Sequence changes in an antibody Fv modelled against a Rhodococcus DUF3263 protein

The target was a DUF3263 domain-containing protein from Rhodococcus.

Target (residues cited without a prefix): MRRPAPARRYTAYSGFAGIRLREERELVTFAARWYPFGGASAEDIMLTFGLQPSLYYTRLGHVLDHHTSNELGVSPEMHSLLRKRCRVHRCR

Starting Fv (heavy chain H: and light chain L:, each numbered sequentially): VH: QVQLVQSGAEVKKPGASVKVSCKASGYSIDSGYHHWVRQAPGQGLEWIGKISPYYNTIHFNQKFEDRATLTVDRSTSTVYMELSSLRSEDTAVYYCAKSTAGRMDYWGQGTTVTVSS VL: DIQMTQSPSSLSASVGDRVTITCRTSGNIYGYLAWYQQKPGKAPKLLIYNAKYLQDAVPSRFSGSGSGTDYTLTISSLQPEDFATYYCQHSGTSLWTFGGGTKVEIK

All structures and binding differences described here were predicted by computation, and none was observed experimentally.

The first mutant combined H:A101I with L:S94G. H:A101, in CDR-H3, had formed a backbone-to-backbone hydrogen bond with target D65, whereas L:S94 had no stable contact. Introducing the pair greatly decreased predicted affinity, and no reliable binding pose emerged. The branched isoleucine may have crowded the close approach to D65, although its effect was not isolated.

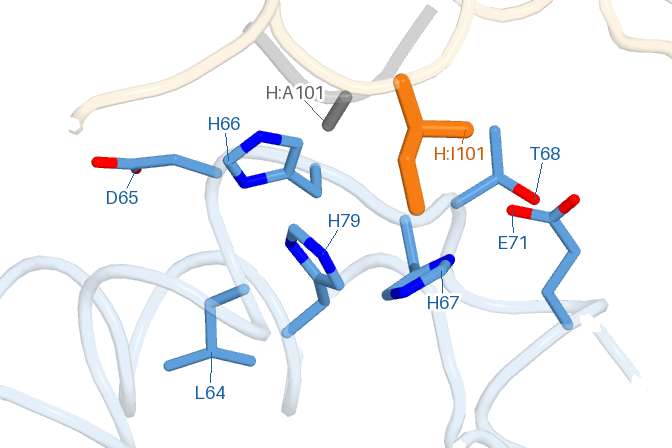
H:A101I overlaid on the earlier pose near D65 and H79, with the old side chain gray, the new one orange and target residues blue. Here and below, any dashes link polar atoms that lie close in one sampled model; some don't hold up in repeat predictions, and the text doesn't count them.

The next mutant carried H:T100D and L:Y32R. H:T100 had rested against D65 and R83, while L:Y32 had contacted T68 and N70 and hydrogen-bonded to the N70 backbone. Predicted binding trailed far behind that of the incumbent, the best design so far. The Fv could not be placed with confidence; repulsion between the new aspartate and D65 was one possible cause.

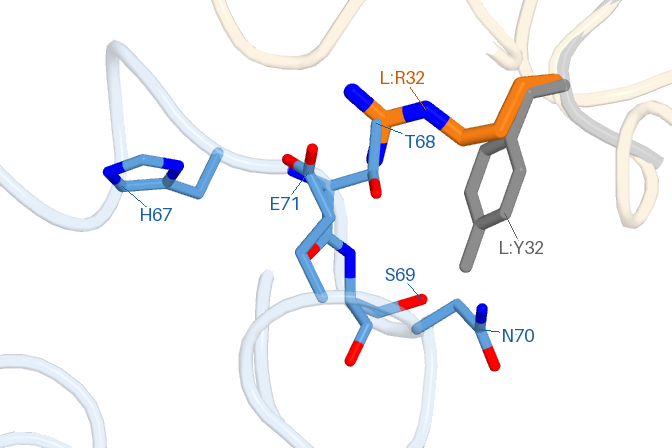
L:Y32R overlaid on the earlier pose near T68 and N70.

H:G32S altered a CDR-H1 glycine that had made a backbone hydrogen bond to H66. This mutant was predicted to adhere less well than the incumbent, and its pose was uncertain. Glycine may have allowed a loop conformation that a side chain made less favorable.

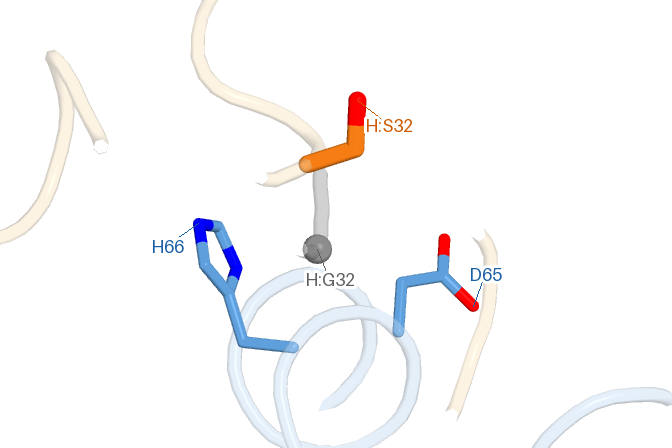
H:G32S beside D65 and H66.

H:D30F, H:R103I and L:S91T were made together. H:D30 had lain against H62, H:R103 had sat near the like-charged R83, and L:S91 had grazed T68. The modelled interface was likely about as good as the incumbent's. In a shifted pose, H:F30 made a backbone hydrogen bond to H62, H:I103 had no stable contact, and L:T91 still grazed T68. H:Y55 lost H67 and H:T100 lost R83, perhaps offsetting any relief of charge repulsion.

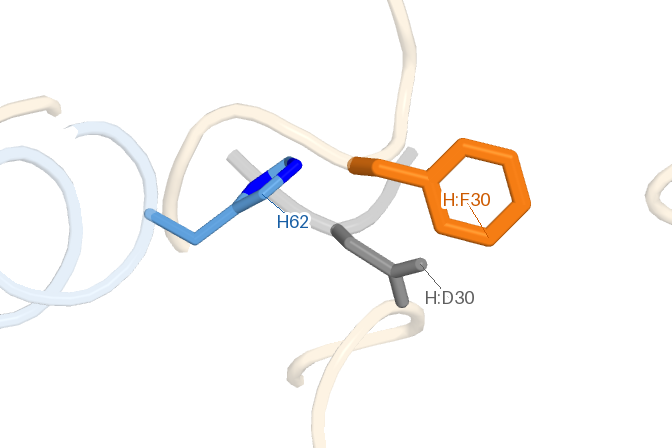
H:D30F beside H62.

H:Y33H and H:I58P replaced a tyrosine that had packed against H66 and an isoleucine that had brushed Y10 and T11. These changes sharply lowered predicted affinity and left no dependable pose. Either the smaller ring or proline's constraint on the CDR-H2 backbone could have been responsible.

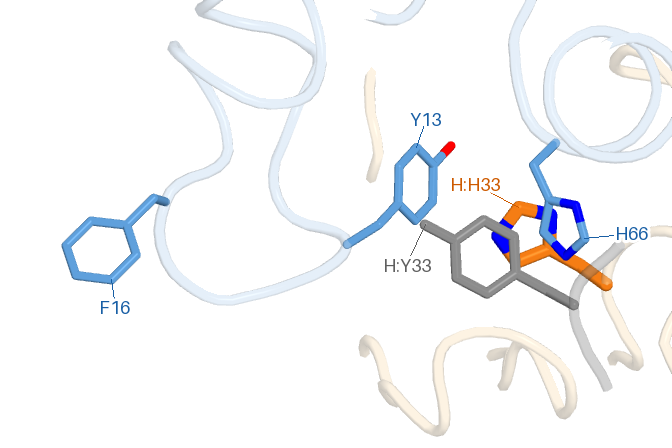
H:Y33H near Y13, F16 and H66.

H:S28G removed a side chain in marginal contact with H62. Computed binding resembled that of the incumbent, and the change was not kept. The glycine had no stable contact. Elsewhere, H:N56 met A7 and H:I58 formed a backbone hydrogen bond with R8, without evident benefit.

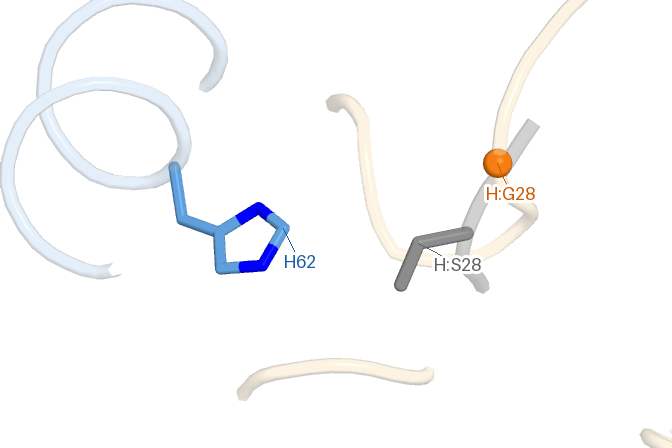
H:S28G near H62.

L:Y32V was paired with L:N50Y. L:Y32 had engaged T68 and N70, whereas L:N50, in CDR-L2, had scarcely reached P76. The mutant was predicted to hold the target far better and became the incumbent. In its shifted pose, L:Y50 lay across T68, S69 and P76 and hydrogen-bonded to the S69 backbone. L:V32 retained only T68, and H:T100 lost D65. The new ring's broad contact plausibly outweighed these losses, although neither change was tested alone.

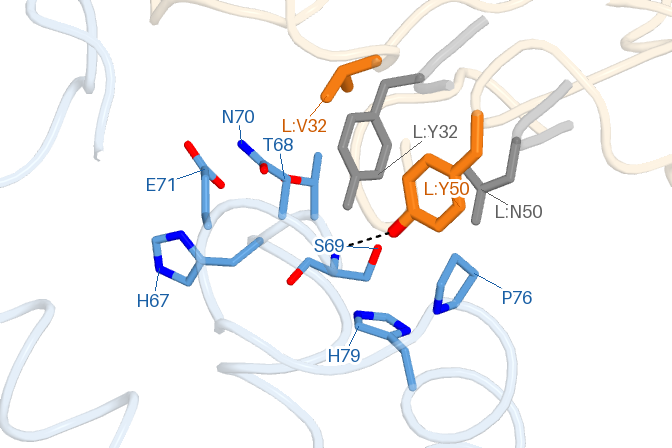
L:Y32V and L:N50Y near T68, S69, N70 and P76.

On this background, H:Y33W, L:V32F and L:S94K replaced residues that had touched H66, T68 and nothing consistently, respectively. The computed interface was likely much worse than the incumbent's. H:W33 packed against H66 and bonded to its backbone, L:F32 spanned T68 through N70, L:K94 remained unengaged, and H:T100 regained D65. However, H:D30 lost H62 and L:Y50 lost its bond to S69, suggesting that the larger rings added contacts at the expense of more useful ones.

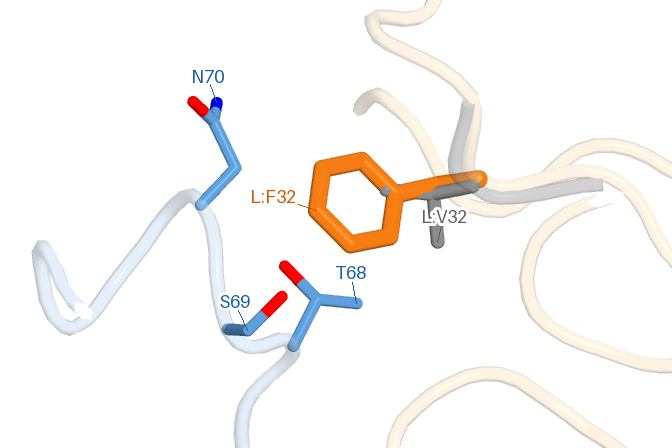
L:V32F near T68, S69 and N70, with the old binder overlaid on the new pose.

L:V32D placed a carboxylate where valine had simply rested on T68. This change increased predicted affinity and was carried forward. The pose adjusted, and L:D32 kept the packing while adding a hydrogen bond to T68. A short hydrogen-bond acceptor apparently suited this polar loop better than a hydrocarbon side chain.

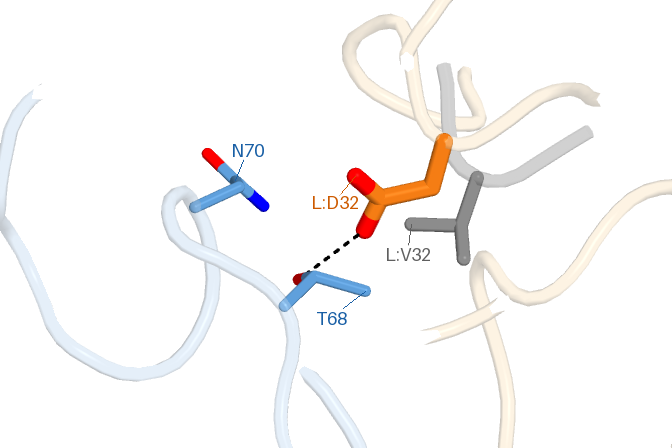
L:V32D beside T68 and N70.

H:Y55N was combined with L:L95I. H:Y55 had hydrogen-bonded to E24 and H67 and packed against E24 and H66, while L:L95 had no persistent contact. Predicted binding fell far short of the incumbent's, with no well-defined pose. Asparagine was probably too short to bridge these two target segments, though L:L95I may also have contributed.

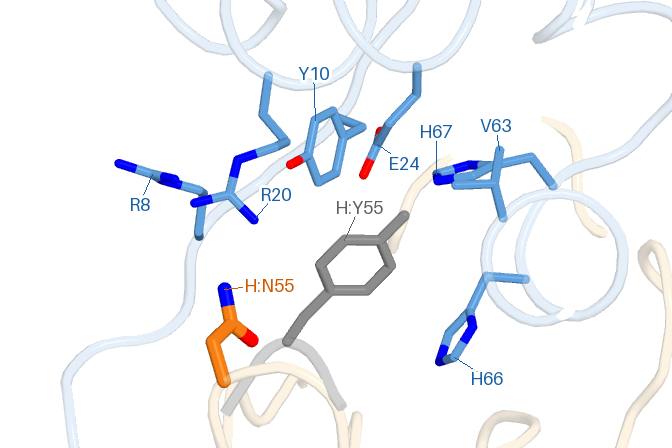
H:Y55N overlaid on the earlier pose near E24, H66 and H67.

H:S28G was then tried on the current incumbent, where the serine still only skimmed H62. The mutant was expected to bind about equally well and was not retained. The glycine again lacked a stable contact, consistent with a peripheral position.

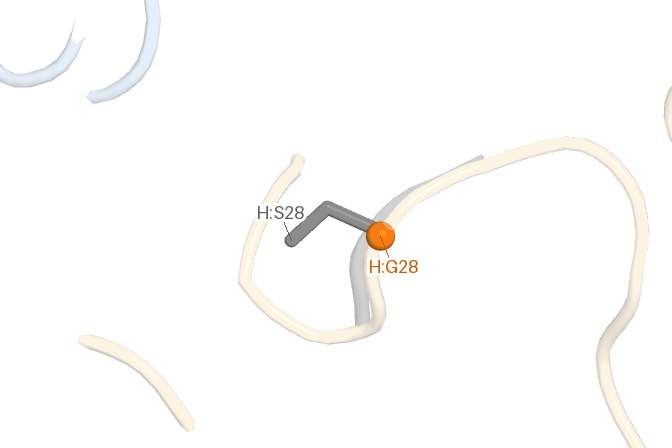
H:S28G, with the old binder overlaid on the new pose.

Another mutant carried H:G32Q, L:Y53Q and L:S91Q. H:G32 had made its backbone bond to H66, L:Y53 had covered P76 and E77 and hydrogen-bonded to E77, and L:S91 had grazed T68. The predicted interface was likely far poorer than the incumbent's. As the pose moved, H:Q32 packed against and bonded to D65, but L:Q53 only brushed P76 and S80, and L:Q91 stayed marginal. H:D30 also lost H62, and L:Y50 lost T68. Removing the ring over P76 plausibly explained part of the decline.

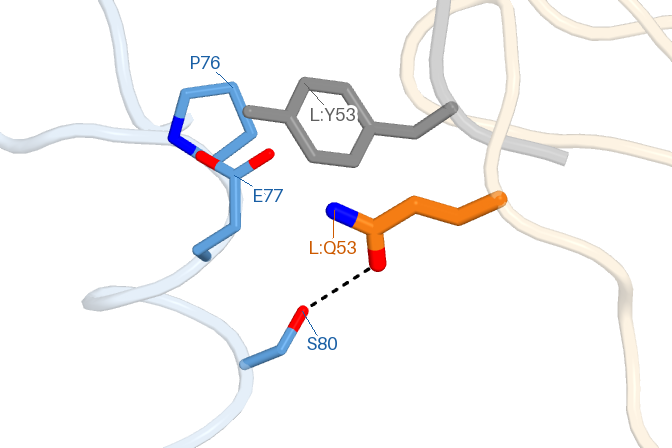
L:Y53Q near P76, E77 and S80.

H:S28G was next joined by H:I29L and H:T57E. The serine had lightly touched H62, and the other two residues had no stable contacts. Introducing all three raised predicted affinity, and this mutant became the incumbent. H:E57 formed a salt bridge with R20, while H:G28 and H:L29 were unengaged; the pose shifted and H:G32 lost its bond to H66. The salt bridge was the likeliest cause, since H:S28G alone had been neutral, but an indirect effect of H:I29L remained possible.

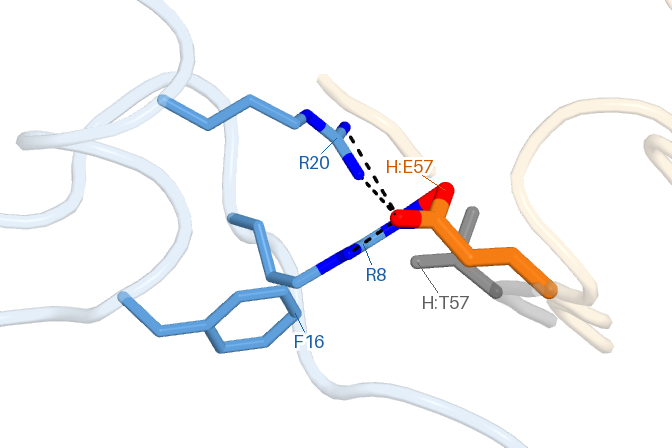
H:T57E near R8, F16 and R20.

L:D32T replaced the aspartate that had packed against and hydrogen-bonded to T68. Modelled binding trailed that of the incumbent. In a shifted pose, threonine kept the packing but not the bond. This echoed valine at the same position and supported the inference that aspartate's hydrogen bond mattered.

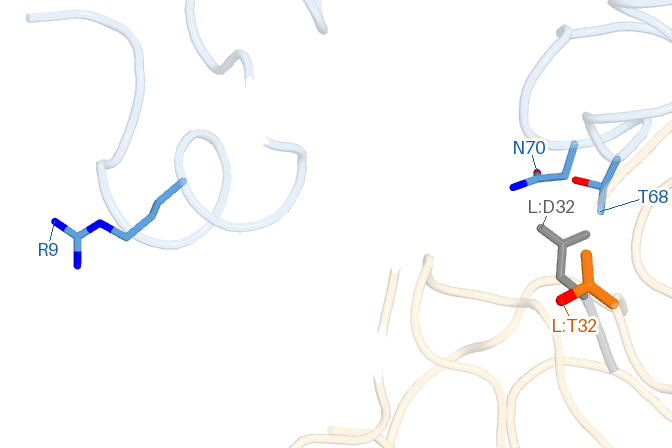
L:D32T near R9, T68 and N70.

H:G32S was paired with L:Y50R. By then H:G32 only bordered D65 and H66, whereas L:Y50 covered T68, S69 and P76 and bonded to the S69 backbone. The mutant was predicted to bind less tightly than the incumbent. The pose changed, with H:S32 restoring the backbone bond to H66 and L:R50 hydrogen-bonding to S69. The packing made by L:Y50 vanished, as did that of L:Y53 on E77. Lost aromatic contact probably contributed, but H:G32S had also been unfavorable alone.

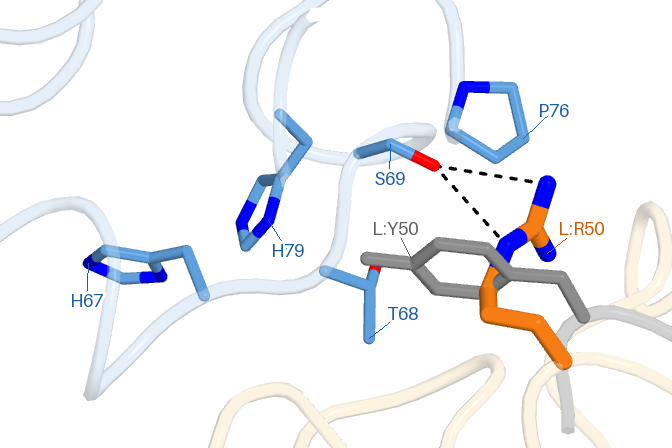
L:Y50R near T68, S69 and P76.

H:G32T, H:A101V and L:S94R were introduced together. H:G32 had bordered D65 and H66, H:A101 had shared a backbone bond with D65, and L:S94 had brushed R8 and R9. The modelled interface was likely much weaker than the incumbent's. H:V101 kept the bond and added packing against D65, H79 and R83, H:T32 stayed marginal, and L:R94 had no stable contact. The pose shifted, removing the packing of L:Y30 on N70 and L:Y53 on E77. Added heavy-chain bulk may have displaced the light chain, or R8 and R9 may have repelled the new arginine.

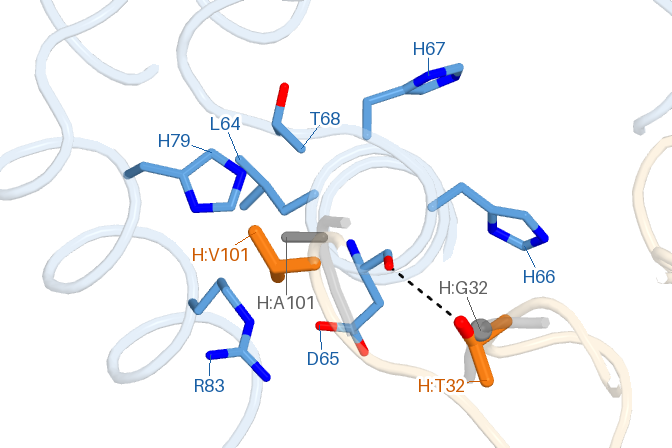
H:A101V and H:G32T near D65, H66, H79 and R83.

The best design overall carried H:S28G, H:I29L, H:T57E, L:Y32D and L:N50Y. It had a confidently modelled interface and was predicted to bind far better than the starting Fv.

Final Fv: VH: QVQLVQSGAEVKKPGASVKVSCKASGYGLDSGYHHWVRQAPGQGLEWIGKISPYYNEIHFNQKFEDRATLTVDRSTSTVYMELSSLRSEDTAVYYCAKSTAGRMDYWGQGTTVTVSS VL: DIQMTQSPSSLSASVGDRVTITCRTSGNIYGDLAWYQQKPGKAPKLLIYYAKYLQDAVPSRFSGSGSGTDYTLTISSLQPEDFATYYCQHSGTSLWTFGGGTKVEIK

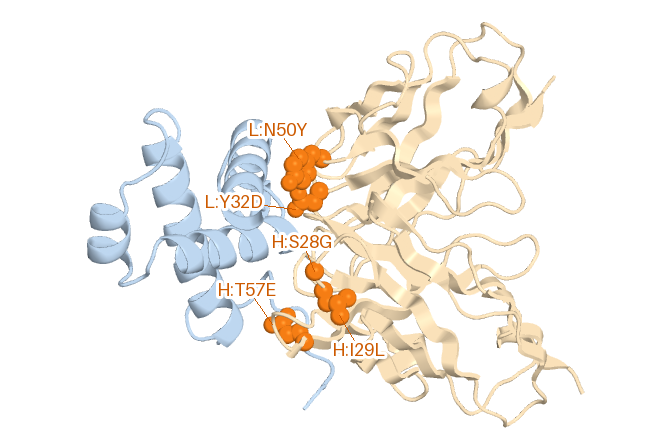
The final complex, with the target pale blue, the binder pale orange and side chains differing from the start shown as orange spheres.

Overall, the predictions favored a binder that gripped target residues H62 through N70 and reached R20 and E24 with its heavy chain and P76 and E77 with its light chain. In the heavy chain, H:Y33, H:Y54 and H:Y55 supplied aromatic packing around H66, H:S52 hydrogen-bonded to it, and H:D30 engaged H62. H:Y55 also bridged E24 and H67, and an acidic H:E57 paired with R20. In the light chain, the predictions favored tyrosines at L:50 and L:53, flanking P76 and bonding to S69 and E77, and a short acceptor, aspartate, at L:32 opposite T68. They disfavored adding a side chain at H:G32, enlarging H:A101, or replacing the tyrosines at H:33, H:55, L:50 and L:53. Of these preferences, only those at H:32 and L:32 were isolated by single changes. Extra contacts brought no predicted gain when established ones across both chains were lost in exchange.